# Mutating a minibinder against a TfoX/Sxy family protein

The starting design was a helical minibinder of 73 residues, modelled against a TfoX/Sxy family protein from Bullifex.

Target sequence, possibly one domain of the protein: MSSNLAIVEYLIDNISECGDIAYKKMFGDYCIYIDSKVLGFVCDDIFYVKRTDIGLKAYPDIEMGYPYEGASLYPILDIENRELLIDYINTIKEALPEKTKKRPKPL

Starting binder sequence: QSEEEFLALFRRLSPAGKREFLENMADMILLETGSSDFGPTEEYSDDEMLRRQIRVMPPKLVARHMKEAHKRQ

The predicted pose of the binder on its target:
Amino acid sequence: MSSNLAIVEYLIDNISECGDIAYKKMFGDYCIYIDSKVLGFVCDDIFYVKRTDIGLKAYPDIEMGYPYEGASLYPILDIENRELLIDYINTIKEALPEKTKKRPKPL
Amino acid sequence: QSEEEFLALFRRLSPAGKREFLENMADMILLETGSSDFGPTEEYSDDEMLRRQIRVMPPKLVARHMKEAHKRQ
Repeated sequence: MSSNLAIVEYLIDNISECGDIAYKKMFGDYCIYIDSKVLGFVCDDIFYVKRTDIGLKAYPDIEMGYPYEGASLYPILDIENRELLIDYINTIKEALPEKTKKRPKPL
Repeated sequence: QSEEEFLALFRRLSPAGKREFLENMADMILLETGSSDFGPTEEYSDDEMLRRQIRVMPPKLVARHMKEAHKRQ
């Protein structure tokens, strides 16, 4: 399973107005971040976003899929639908978790 | 595809490759579960953190990431 960087770059260009968009290549897939929060990932050229209650309530008919065997269902956003991309991401972005950070030992 | 087979493959990675694997898998676990408890830490050795990660993620996903990590070093 592998994703095309050009698809990721196209996605990033379309959503850059939502915030500080970054990506990291992860073994053939790409993780996508907004404002240091984990937004979703591109797997097999499909953009999956983190499941959130606010997103599912706002968009109850959003397409869902399994990105890999054993995964939960994730919303799928069409990277060509710029209006929906921006609206969906702006709806969920405050509910997203911070990305994994190196943390000093407590105390 | 056993835990010990994954550990053996992980131990062949460079120190930087081990850290990259653990960090990438931790973000996948965060996406899947919402838990941030699976990143590299001083509380657990790298080997022990790998054991924690493979116990919560599908073996085929772990295997794919392990294969790609070895390809990249």

All structures and binding effects described here were computed rather than measured.

The binder laid helix 2 across the target's strands. Its N24 and D27 met target K24, its M28, L30 and L31 covered a largely hydrophobic patch around target V38 and F41, and its E32 reached the target loop spanning Y68 to Y74. Binder helix 4 leaned on target F27, Y68 and E69. Each candidate was made from, and compared with, the best design so far, called the incumbent.

## L31Y

Due to L31Y, the predicted interaction was undermined. In helix 2, leucine had nestled against target V38, G40, F41 and K50. Tyrosine kept these neighbours and added others, including a hydrogen bond to the backbone of target Y48, but binder A26 and D27 lost hold of target T100. The larger ring may have shifted the helix, so that local gains cost contacts elsewhere.

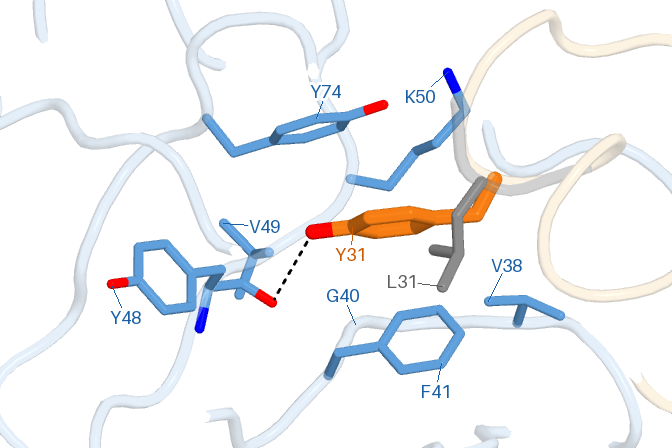
L31Y, with the old side chain in gray, the new one in orange and target residues, including V38, F41, K50 and Y74, in blue. In every panel, a dashed line is a polar contact in that particular model; the text goes by what most predictions agree on, which may be fewer bonds.

## E32V

The E32V candidate's predicted affinity for the target decreased sharply. This helix 2 glutamate had hydrogen-bonded to target Y68, S72 and Y74, whereas valine only grazed the two tyrosines. A short, nonpolar side chain cannot accept hydrogen bonds from their hydroxyl groups, which probably explained the loss.

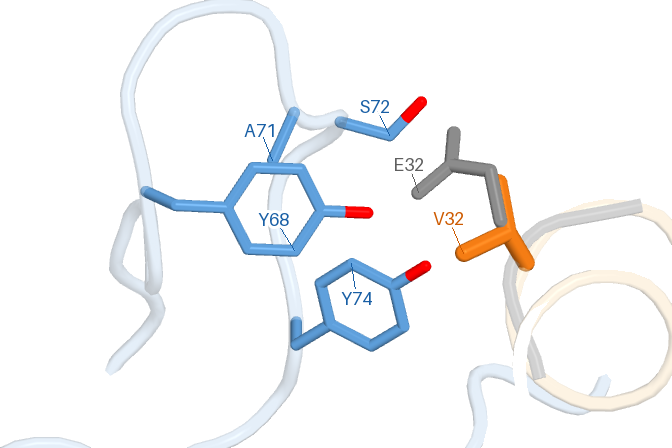
E32V beside target Y68, A71, S72 and Y74.

## A26S

For A26S, the predicted call was essentially no effect on binding. Alanine in helix 2 had rested against target T100. Serine hydrogen-bonded to that residue while binder D27 stopped doing so, suggesting an even trade. The starting design remained the incumbent.

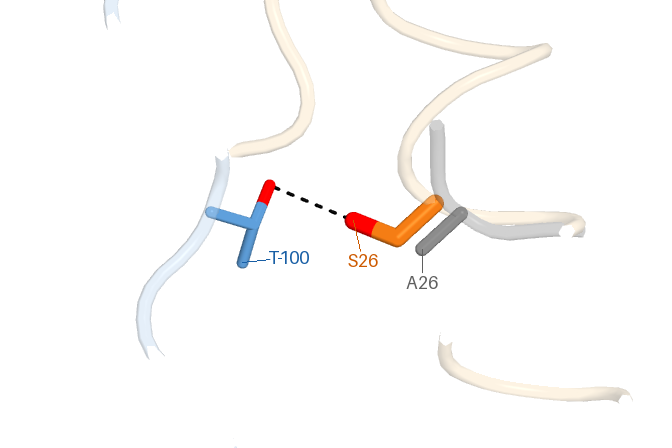
A26S beside target T100.

## E20R/M57G

Two changes were made to the binder, E20R/M57G, and the predicted outcome was a steep decline. E20 in helix 2 had only brushed target F27, as loop residue M57 had target Y68. The candidate could not be placed reliably on the target, so contacts offered no explanation. Either the charge reversal or glycine's flexibility might have unsettled the binder.

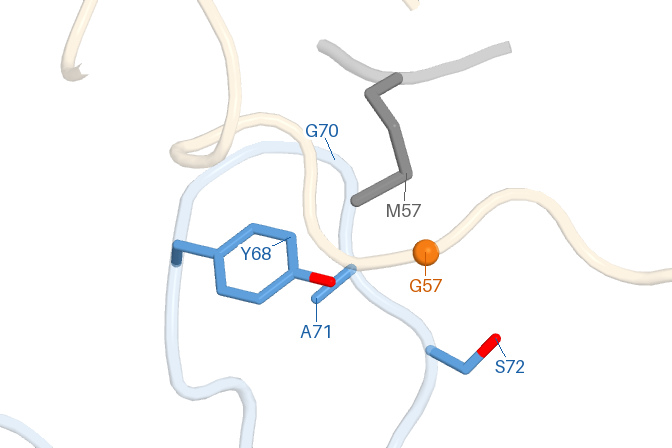
M57G laid onto the earlier design's pose, near target Y68, G70, A71 and S72.

## N24D

Due to N24D, the modelled interaction was reinforced. The helix 2 asparagine's hydrogen bond to target K24 became a salt bridge, while packing against target M26 and F27 survived. Binder D27 gave up its own bridge to that lysine. Aspartate offers a charge in nearly the same shape as asparagine, and position 24 may have been the better place to pair it. This candidate became the incumbent.

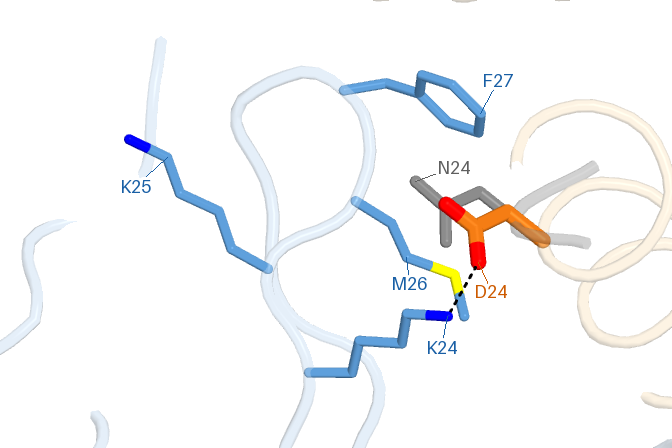
N24D beside target K24, K25, M26 and F27.

## L61E

The L61E candidate's computed affinity decreased. Both side chains lay against target Y68 from helix 4, but glutamate is costly to strip of water and was probably a poorer partner for the aromatic ring. Some binder contacts with target T100 also disappeared.

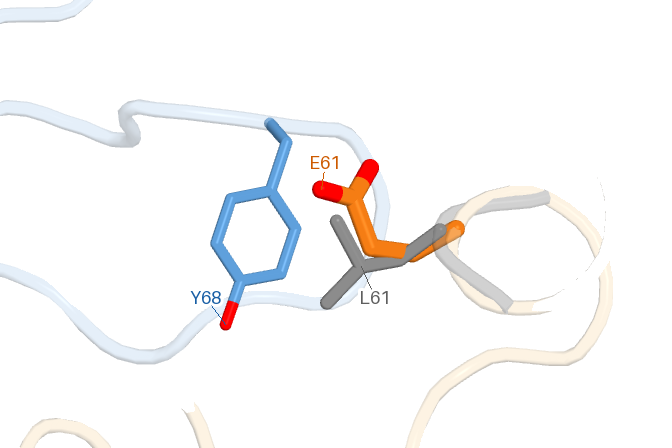
L61E beside target Y68.

## P15E/L31V

For P15E/L31V, the prediction was reduced binding. Both sites were in helix 2, where position 15 made no lasting target contact in either form. Valine at 31 stayed on the hydrophobic patch but lost leucine's contact with target G40 and its backbone hydrogen bond to target K50. It may have been too short, although an effect of P15E could not be excluded.

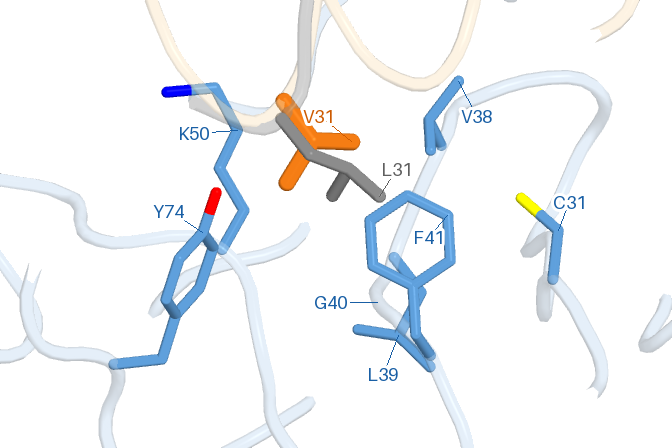
L31V among target V38, G40, F41, K50 and Y74.

## D27N/T41W

The binder received D27N/T41W, and the computed outcome was a decline. In helix 2, asparagine kept the hydrogen bond to target Y33 but dropped those to target T100. In the loop, tryptophan lay against target R103, P104 and P106, where threonine had hardly reached. Binder E32 also lost its bond to target Y68. The added packing apparently failed to offset these polar losses, though neither mutation was tested alone.

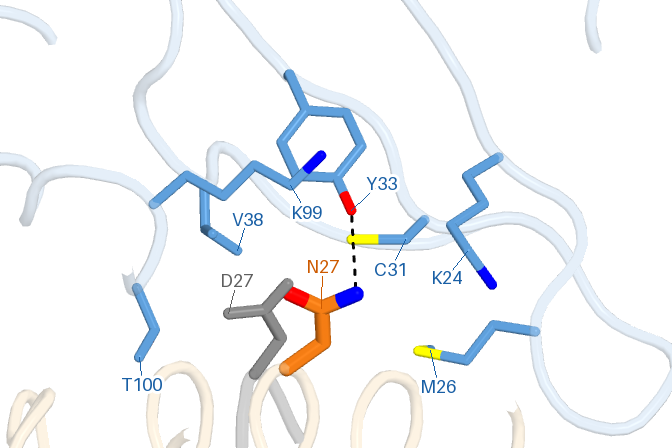
D27N among target M26, C31, Y33 and T100.

## D24Q/E32I

Due to D24Q/E32I, the predicted interaction was severely undermined. Glutamine gave up the salt bridge to target K24 and bonded to the backbone of target K25 instead. Isoleucine touched target Y68 but made none of glutamate's hydrogen bonds. Helix 2 thus lost two charged anchors together, and this candidate alone could not apportion the damage.

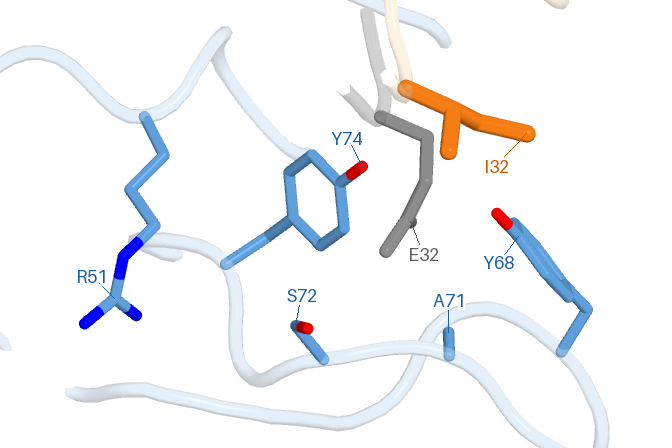
E32I in the D24Q/E32I candidate, near target R51, Y68, S72 and Y74.

## E32I

With E32I alone, predicted affinity decreased. Isoleucine again rested on target Y68, and only a hydrogen bond from its backbone to target Y74 remained of the polar network. The decline was milder than with D24Q/E32I, suggesting that D24Q had carried its own cost.

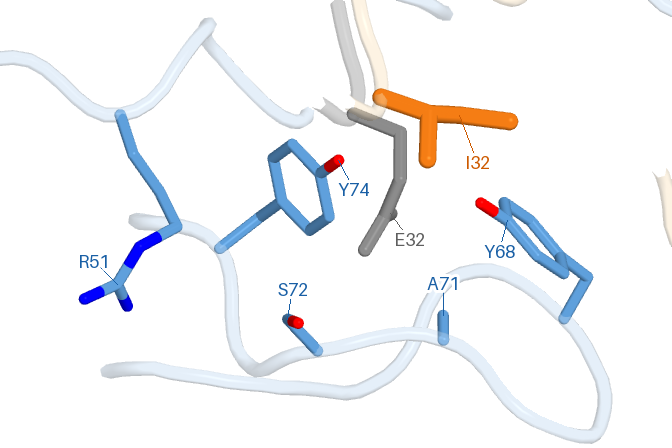
E32I near target R51, Y68, S72 and Y74.

## E23D/D46E

For E23D/D46E, the predicted call was no appreciable change. Shortening residue 23 in helix 2 removed its contact with target K102, and lengthening residue 46 in helix 3 removed a salt bridge to target R103. These contacts with the target's tail may have mattered little, or been offset by new packing on target M26 and T100. Neither mutation was kept.

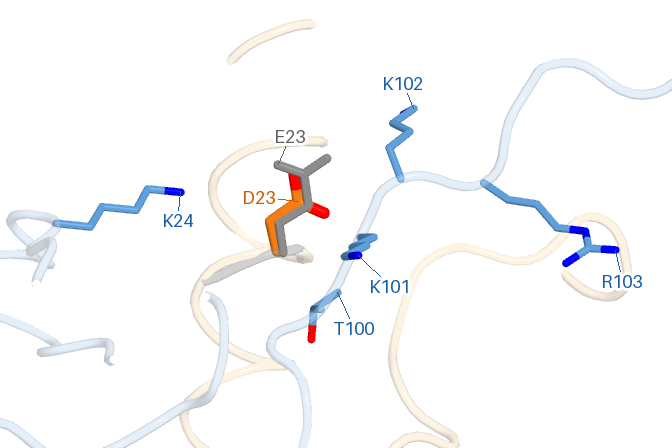
E23D near target T100, K101, K102 and R103.

## K60L

The binder was given K60L, and modelled binding stayed about the same. Lysine in helix 4 had formed a salt bridge with target E69, which leucine scarcely reached. Water competes for surface charges, which may be why this bridge was dispensable. The incumbent kept its lysine.

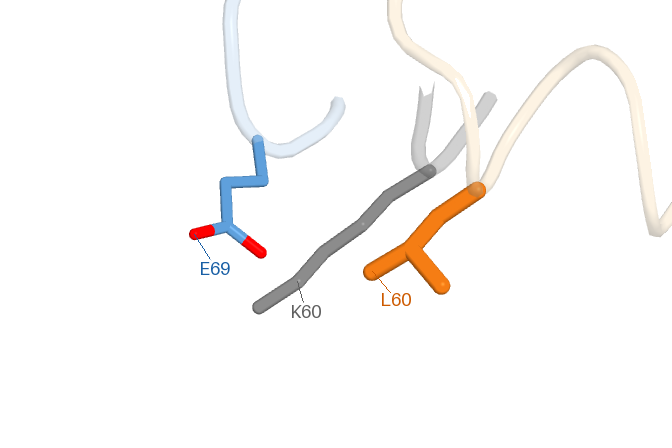
K60L beside target E69.

## E23N/D27E

Due to E23N/D27E, the computed interaction was weakened. Both helix 2 positions kept their partners: residue 23 still touched target K102, and residue 27 still bonded to target Y33 and T100. However, binder L31 lost packing against target K50, as did binder E32 against target S72. The longer glutamate might have nudged the helix, but its effect was not separated from that of E23N.

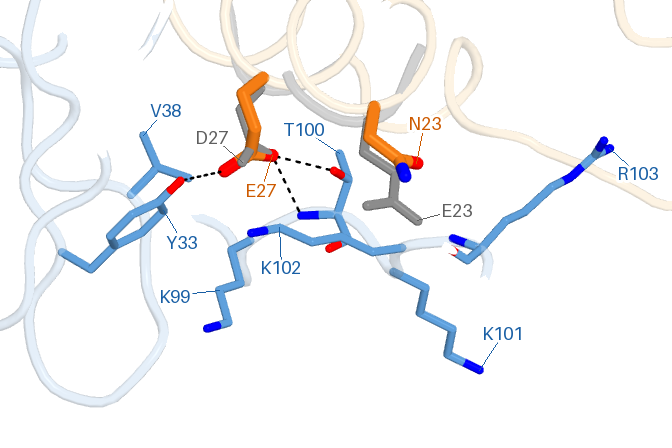
E23N/D27E near target Y33, K99, T100 and K102.

## E23Q/D27Y

The E23Q/D27Y candidate's predicted affinity fell steeply. In helix 2, glutamine left target K102, while tyrosine leaned on target K24 and K99 without aspartate's hydrogen bonds to target Y33 and T100. Losing those bonds, along with two negative charges beside a lysine-rich surface, plausibly accounted for the pair's effect.

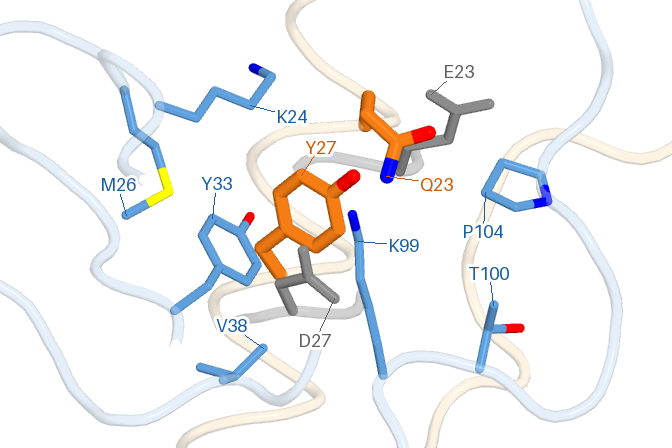
E23Q/D27Y near target K24, Y33, K99, T100 and P104.

## T41N/R72E

For T41N/R72E, the prediction was enhanced binding. Loop residue T41 had skimmed target R103, and R72 in helix 4 had bonded to the backbone of target K25. Neither replacement made a persistent target contact, so direct contacts did not explain the gain. Elsewhere, binder D27 acquired a salt bridge to target K99. A more negative binder may have suited this basic face of the target, but neither mutation could be credited alone. Both passed into the new incumbent.

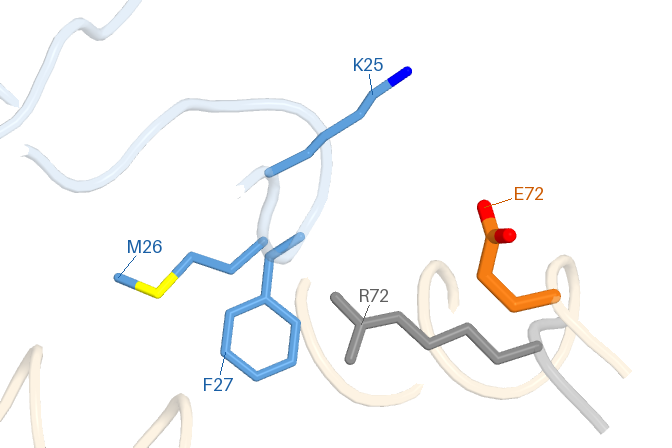
R72E near target K25, M26 and F27.

## E42Y

The change E42Y was made, and the predicted outcome was a decline. The loop glutamate had lightly touched target K105 and P106, and tyrosine settled against the proline. Binder D27 bonded to target T100 but lost its bridge to target K99 and its packing on target Y33 and V38. That rearrangement, or the missing negative charge, may have outweighed the new contact.

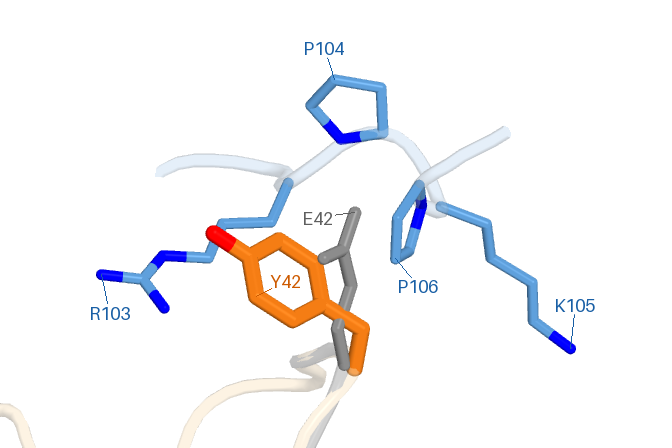
E42Y near target R103, P104, K105 and P106, with the old binder laid onto the new pose.

## The final design: N24D/T41N/R72E

The best design carried N24D/T41N/R72E. Its interface was modelled with confidence, and its predicted binding was far better than the starting design's.

Final binder sequence: QSEEEFLALFRRLSPAGKREFLEDMADMILLETGSSDFGPNEEYSDDEMLRRQIRVMPPKLVARHMKEAHKEQ

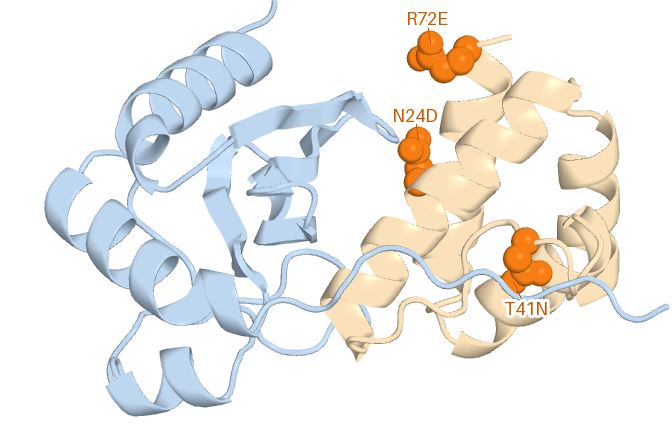
The final complex, with the target in pale blue, the binder in pale orange and the N24D/T41N/R72E side chains as orange spheres.

## What the predictions favored

The predictions favored a helix 2 with acidic residues around a hydrophobic centre. Binder D24 paired with target K24, binder D27 with target Y33 and K99, and binder E32 with target R51, S72 and Y74. Between them, binder M28, L30 and L31 covered the patch around target V38 and F41. Position 31 appeared to want leucine's size, and binder position 61 preferred leucine to glutamate against target Y68. Binder F21, M25, H65 and E68 surrounded target F27, though these positions were never varied.

The tested substitutions at binder positions 26, 46 and 60 were tolerated, and extra negative charge at the periphery may have helped. The predictions argued against nonpolar replacements for E32, and every candidate replacing D27 fared worse, although each carried a second mutation. Candidates with new aromatic rings at binder positions 27, 31, 41 or 42 also lost ground, suggesting that extra packing was a poor exchange for well-placed polar contacts.